Editing a 93-Residue Minibinder Against a DUF1579 Protein from Sphingomonas

The target is a DUF1579 domain-containing protein from the bacterium Sphingomonas, and the sequence used here may be only one domain of it. The binder is a small designed protein of 93 residues. It was changed by one small set of edits at a time, each tried on the best design so far, called the current lead. Structures and rankings alike came from computer prediction, so they are reasonable guesses, not measurements.

Target sequence: MILATALALLSAPADPAHAALDRLAGCWDAPGDVMGKPVATRVRGAWRLGGRYLLLEMHGLDPADPYDAAIVLGDHDKIKLSSWWMDSFGPGQSSAGTGDVQDGAILVDYRYPDTVYANRFAPDGKGWRWTIVERKSDGSEKPFASYRLTPAACGGTNFAF

Starting binder sequence: MAKEVDVTPEFWLEEREDGDGEPYTAVRAHLEGDDGRSVSEAQRFRSDKVSKRVAFMAARRAIMAMHDDGIAMSAATVDAIRDAALDFYDSLQ

Backbone model:
């Protein structure tokens, strides 16, 4: 009886989207590639607005390619996600996103008139592999960016928020 | 059905001042449709040199402005505009 109750509590999350976002919380070293160019990036996920949203911050470390992003992710309906992407390129390019969680992976699409930026965060050891592809209107896909997130200390970085 | 237009893109650097008089640089993207319509958009940057990301974003701003003006472009035309932005970036290296 007691063992079965403890086992049920450990066997699967009641809210897979929330659990995936909770795993994305924390601080990350995030080296990556954008359009074939290597980039050095730090990422931080922190719960905000009373724990209703995860704020994912990106901070580019290369002064030749400065970049900051604030990405809001909210879980709902067990597997569903809503998102908003804002970055240092300024207003007018901000995008709302929708997605879900599948087997612990986070999938979020940001739709533009002529393309969709399809994001996938796949669990990878203690971290994540984050990929972005362009899904064009003719159905073709083109790699856009990728990052490998590994755990890092939280400190010393001036994120956008 | 809206007719798709062919587009001649041009990219260049602009030096400007913000509202506080501080200088900044931008990549200007100008897209000229073969139907006589055009857009002109700029992406600011603060780095000493333009990055690949800045050039890409200048193109995306202009592509979005074409869409906002109801100017239809094929996927191949959009790809050509992005390629021109990356060629501009390469020309500055």

The site on the target mixes greasy and charged surface. Met35, Phe89, Tyr112, Tyr117 and Phe144 offer nonpolar or aromatic contact. Asp65, Asp114 and Glu134 carry negative charge, while Lys136 and Lys142 carry positive charge. The binder meets this surface mostly with its first helix, helped by the loop before it and by one side of its second helix.

1. The edits were R53Y + M57L, both on the binder's first helix. Arg53 lay against the target's Val34, Tyr67 and Phe89 and formed a salt bridge with Asp65. Met57 sat on Phe89. The pair ranked lower than the starting design and was dropped. Tyr53 kept the neighbors but not the salt bridge, while Leu57 touched Phe89 and Gln93. Binder Lys52 picked up a salt bridge with Asp65, but lost its hydrogen bond to the backbone of Met35. A likely factor is that tyrosine has no positive charge to offer Asp65.

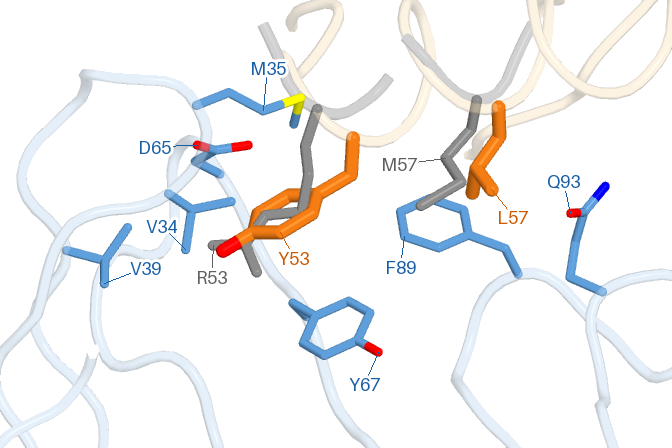
Binder edits R53Y + M57L near target Asp65, Tyr67, Phe89 and Gln93, with old side chains in gray, new ones in orange and target residues in blue. Dashes in these pictures mark polar contacts in a single prediction; the text goes by what most predictions agree on, which may be fewer bonds.

2. Next came S47L + S51A, in the loop leading into the first helix. Ser47 rested on the target's Ala64, and Ser51 hydrogen-bonded to Asp65. The predicted effect was negative, so the starting design stayed the lead. Leu47 gained surface, reaching Ala64, Asp65 and Pro66, but Ala51 had only a faint contact with Asp65. Alanine's side chain cannot hydrogen-bond, which may have cost more than the leucine gained.

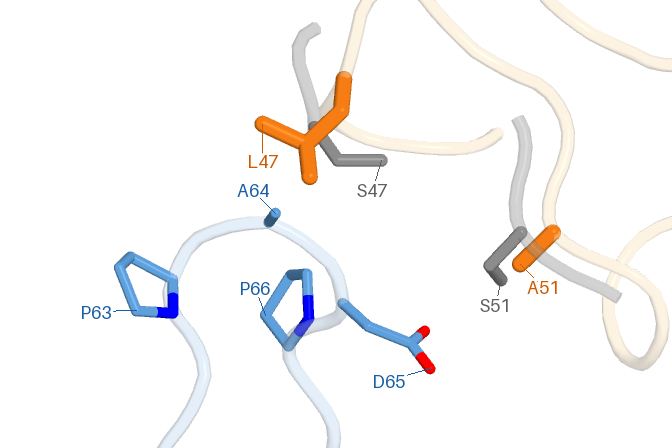
Binder edits S47L + S51A near target Ala64, Asp65 and Pro66.

3. This step combined S47G in the same loop with M64D on the first helix. Ser47 again touched Ala64, and Met64 lay on the target's Tyr112. The pair was superior by the score, so both edits were carried forward into a new current lead. Gly47 had no lasting contact. Asp64 still touched Tyr112, though it sat near the like-charged Asp114. Around it, binder Arg60 formed a salt bridge with Asp114 and His67 a hydrogen bond to it, while some contacts with Gln93 were lost. Those new polar contacts may have outweighed the like charges, but the two edits were not tested apart.

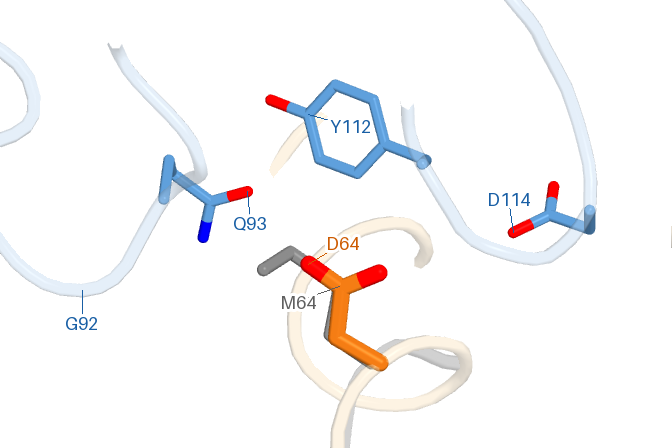
Binder edit M64D near target Gln93, Tyr112 and Asp114.

4. The edits R60N + R61K changed neighboring arginines on the first helix. In the current lead, Arg60 lay against Tyr112 and paired with Asp114, and Arg61 hydrogen-bonded to the backbone of Phe89 and Pro91. The variant came out far behind in the prediction and was not kept. Asn60 merely grazed Tyr117, and Lys61 rested on Gln93 without the backbone bonds. Asparagine is uncharged and shorter than arginine, so the lost pairing with Asp114 probably mattered.

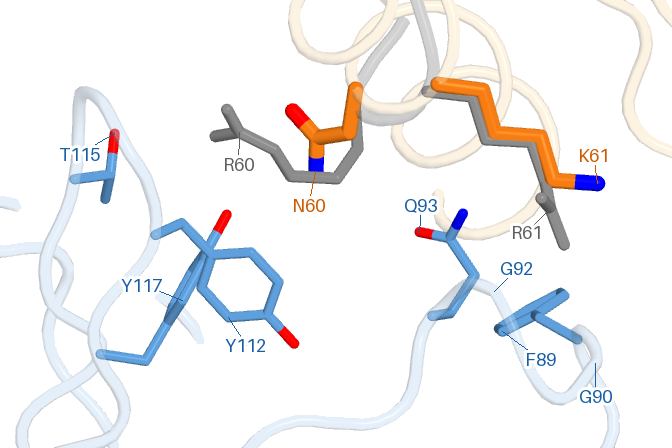
Binder edits R60N + R61K near target Phe89, Gln93, Tyr112 and Tyr117.

5. Position 60 changed again in R60L + I63F. Arg60 had the same two partners, Tyr112 and Asp114, and Ile63 only brushed Asp114. This variant ranked much lower, and the lead stood. The model gave no reliable placement for either new side chain, so there are no new contacts to read. Leucine, though, has no charge with which to pair with Asp114.

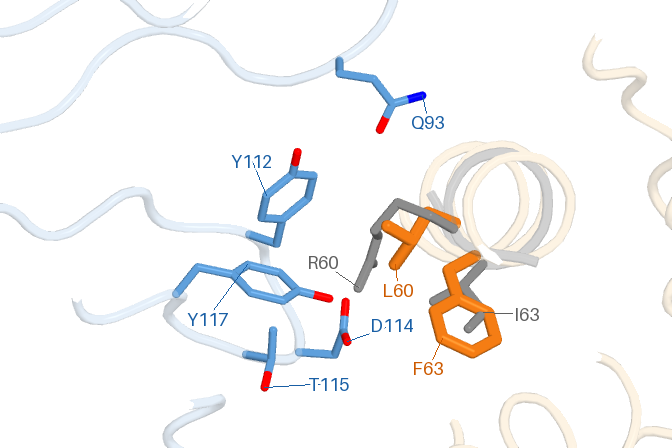
Binder edits R60L + I63F, laid onto the earlier design's pose, near target Tyr112, Asp114 and Tyr117.

6. F56I + M57I altered two greasy residues in the middle of the first helix. Phe56 nestled among the target's Met35, Tyr117 and Phe144, and Met57 covered Phe89. The pair was inferior by a wide margin and was discarded. Ile56 kept only Met35, while Ile57 touched Phe89 and Gln93. Ser51 and Arg53 also lost their polar contacts with Asp65. Isoleucine lacks an aromatic ring, which may be why position 56 let go of Tyr117 and Phe144.

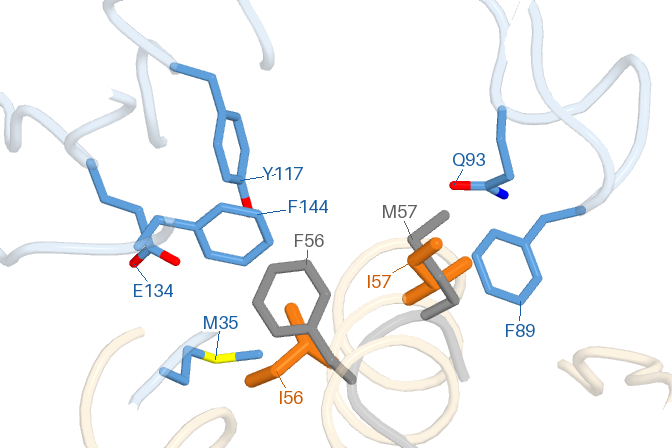
Binder edits F56I + M57I near target Met35, Phe89, Tyr117 and Phe144.

7. V78N + R82D moved to the second helix. Val78 sat on Asp114, and Arg82 made a salt bridge with Glu134 while lying near the like-charged Lys142. The predicted effect was strongly negative, and the edits went no further. Neither new residue was placed with confidence, so the contacts do not explain the result, and the two edits cannot be separated.

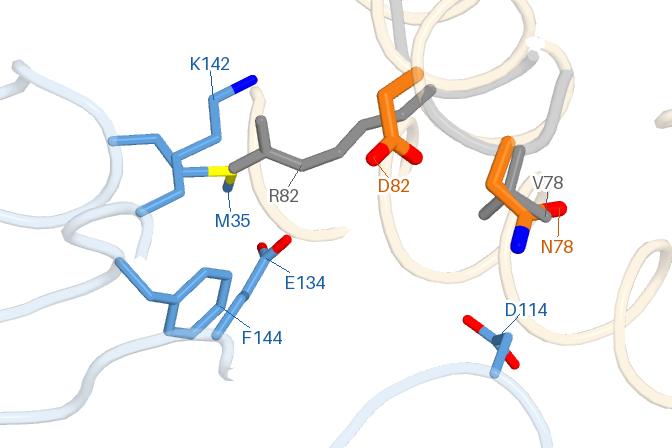
Binder edits V78N + R82D, laid onto the earlier design's pose, near target Asp114, Glu134 and Lys142.

8. R60K + I63L made two milder swaps on the first helix. Arg60 still held Tyr112 and Asp114, and Ile63 still made only slight contact with Asp114. Even so, the variant ranked far below the lead, which was retained. Lys60 stayed on Tyr112 and hydrogen-bonded to Gln93, but had no salt bridge with Asp114. Leu63 touched little more than Ile63 had. A positive charge alone was apparently not enough here, since lysine did not recreate arginine's pairing.

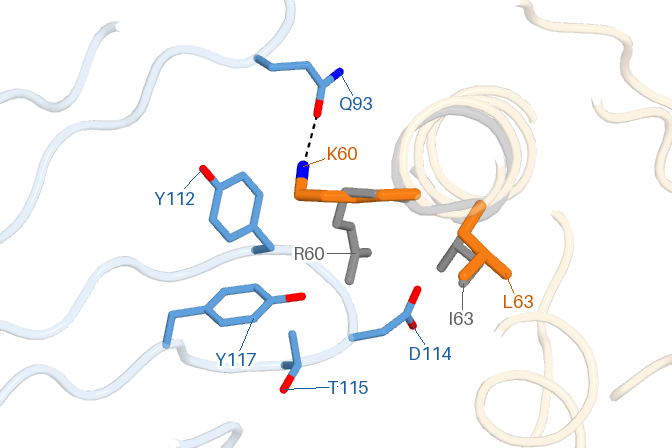
Binder edits R60K + I63L near target Gln93, Tyr112 and Asp114.

9. In K52R + R61L, both edits were on the first helix. Lys52 touched Met35 and hydrogen-bonded to its backbone, and Arg61 hydrogen-bonded to the backbone of Phe89 and Pro91. The pair came out behind in the prediction, so the lead did not change. Arg52 kept both of the old contacts. Leu61 rested on Gln93 and lost the backbone bonds, which a leucine side chain cannot make. That loss is the likelier cause, though His67 also lost its hydrogen bond to Asp114.

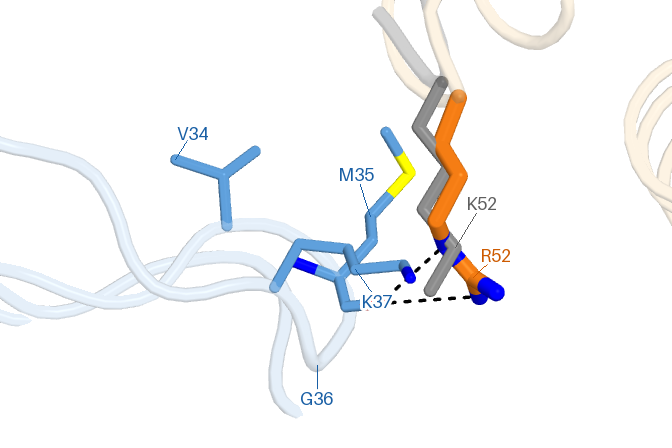
Binder edit K52R near target Val34, Met35 and Gly36.

10. F45S + R82E paired a loop edit with one on the second helix. Phe45 had no lasting contact with the target, and Arg82 paired with Glu134 near the like-charged Lys142. This variant ranked higher, and both edits joined the current lead. Ser45 still touched nothing. Glu82 formed salt bridges with Lys136 and Lys142, at the price of sitting near Glu134, and binder Asp79 and Asp83 also paired with Lys142. The negative charge probably suits the two lysines. It cannot be the whole story, because the equally negative R82D did badly alongside V78N.

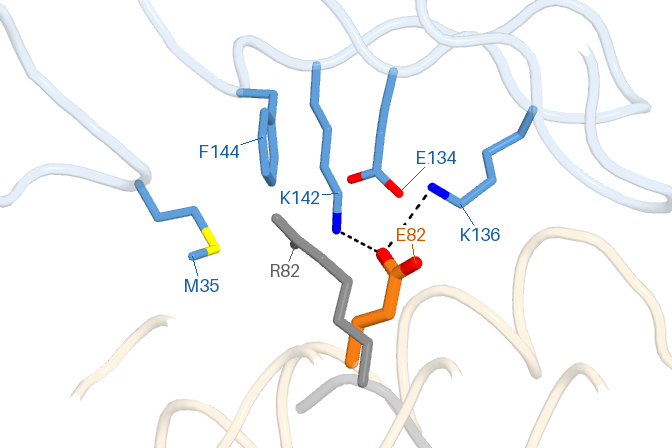
Binder edit R82E near target Glu134, Lys136 and Lys142.

11. D69N + G70D fell at the end of the first helix and in the loop after it. Neither Asp69 nor Gly70 had a lasting contact with the target. The score was about level with the lead, so the edits were not adopted. Asn69 and Asp70 made no lasting contact either, which fits the flat result.

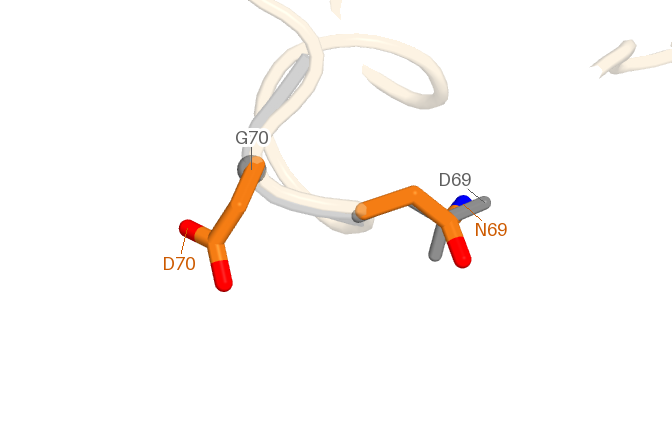
Binder edits D69N + G70D, with no target residue close enough to be drawn.

12. S51I + D83F touched both ends of the interface. Ser51 lay on Asp65 and hydrogen-bonded to it, and Asp83, on the second helix, paired with Lys142. The variant was inferior by a large margin, and the lead held. Ile51 still leaned on Asp65 but without the hydrogen bond, and Phe83 found no lasting contact. Both new side chains are nonpolar and could not replace the polar contacts lost.

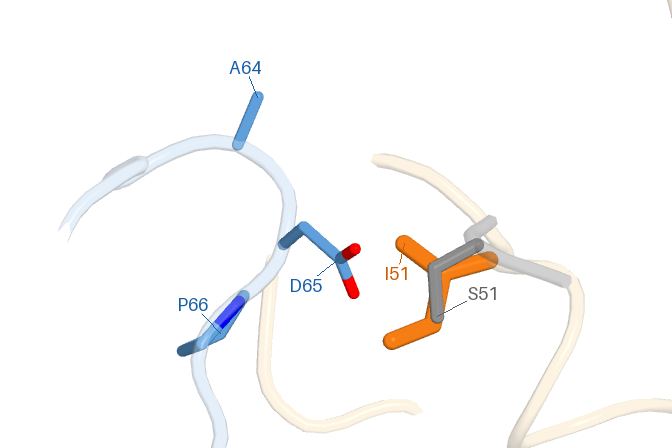
Binder edit S51I near target Ala64, Asp65 and Pro66.

13. D83S + L86W stayed on the second helix. Asp83 paired with Lys142, and Leu86 rested on Met35. The prediction placed the variant far behind, and it was set aside. Neither new side chain had a dependable position. Serine carries no charge to pair with Lys142, and that may be part of the cause; the role of the much larger tryptophan is unclear.

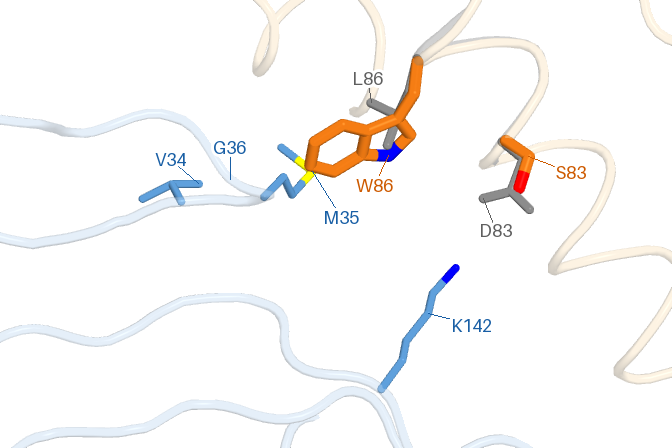
Binder edits D83S + L86W, laid onto the earlier design's pose, near target Met35 and Lys142.

14. V54Y + F56N returned to the first helix. Val54 made slight contact with Phe89, while Phe56 sat against Met35 and Phe144. The predicted effect was negative and large, so neither edit was kept. No trustworthy placement came out for either residue. Asparagine is polar and smaller than phenylalanine, a poor match for the greasy surface at Met35 and Phe144.

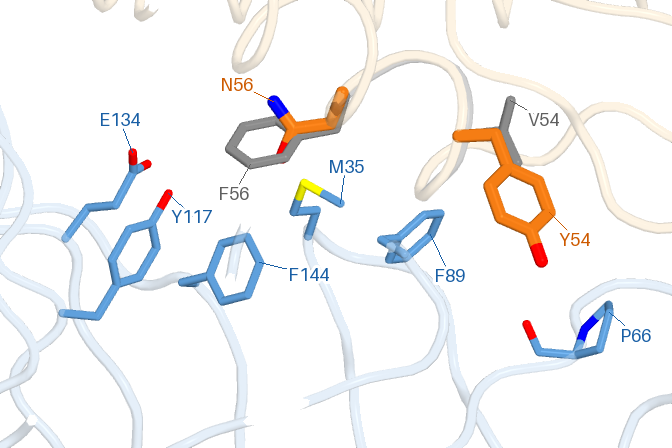
Binder edits V54Y + F56N, laid onto the earlier design's pose, near target Met35, Phe89 and Phe144.

15. S51V + L86V put valine at two contact positions. Ser51 touched and hydrogen-bonded to Asp65, and Leu86 rested on Met35. The pair ranked far lower and was rejected. Val51 stayed against Asp65 without the hydrogen bond, and Val86 had no lasting contact. Arg46 gained a hydrogen bond to Ser88, evidently too little to compensate. Valine is nonpolar and shorter than leucine, which could account for both losses.

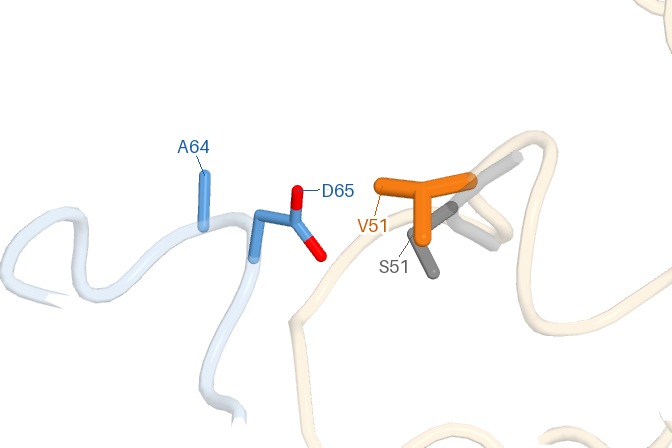
Binder edit S51V near target Ala64 and Asp65.

16. S45F + G47S changed two loop positions edited before. Ser45 touched nothing, and Gly47 made slight contact with Pro63, Ala64 and Pro66. The variant was roughly even with the lead, which stayed as it was. Phe45 had no lasting contact, Ser47 rested on Ala64, and Arg46 lost its contact with Pro66. These small changes fit a result with little movement.

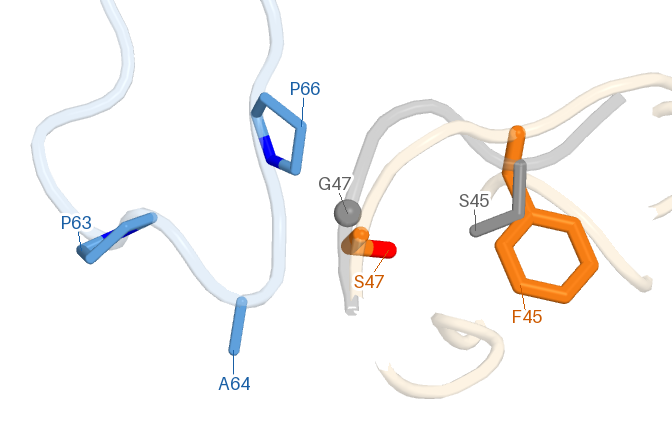
Binder edits S45F + G47S near target Pro63, Ala64 and Pro66.

17. F56A + V78F changed one residue on each helix. Phe56 sat on Met35 and Phe144, and Val78 on Asp114 and Lys136. The variant was again well below the lead by the score and was not adopted. Ala56 kept only Met35. Phe78 touched Asp114, Thr115 and Lys136, but nearby Glu82 lost its salt bridge with Lys136. Alanine is probably too small to fill phenylalanine's place, and the larger residue at 78 did not make up for it.

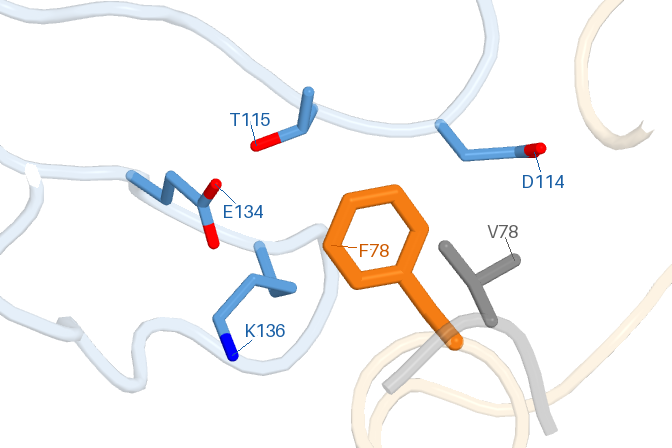
Binder edit V78F near target Asp114, Thr115 and Lys136.

The best design overall is therefore the starting binder with S47G + M64D + F45S + R82E. It ranks far higher than the start, and its interface is predicted with confidence.

Final binder sequence: MAKEVDVTPEFWLEEREDGDGEPYTAVRAHLEGDDGRSVSEAQRSRGDKVSKRVAFMAARRAIDAMHDDGIAMSAATVDAIEDAALDFYDSLQ

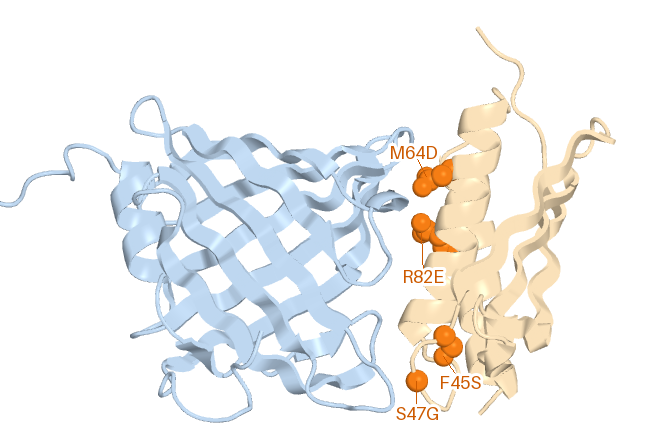
The whole final complex, with the target in pale blue, the binder in pale orange and the side chains that differ from the start as orange spheres.

What this target wants from a binder, as far as the predictions go, is a greasy center with well-matched charges around it. Most edits came in pairs, so these lessons describe positions more safely than single swaps.

At position 56 the predictions favor phenylalanine, set against Met35 and Phe144; isoleucine, asparagine and alanine all appeared in variants that fell far behind. Leucine at 86, resting on Met35, also looks worth keeping, as neither tryptophan nor valine did well there.

Near Asp65, the favored residues are a small one that can hydrogen-bond at 51, namely serine, and arginine at 53. Near Asp114, arginine at 60 stands out, since asparagine, leucine and even lysine came with large losses. Arginine at 61 seems useful for its hydrogen bonds to the target's backbone.

Toward Lys136 and Lys142, the second helix is best served by negative charge: aspartate at 79 and 83, and glutamate at 82. Aspartate at 82 is not a safe substitute on this evidence. Valine is the better-supported choice at 78.

Positions 45, 69 and 70 touch nothing lasting and appear tolerant. The things to avoid are trading a paired charge for a neutral side chain, swapping Ser51 for a nonpolar residue, and shrinking Phe56.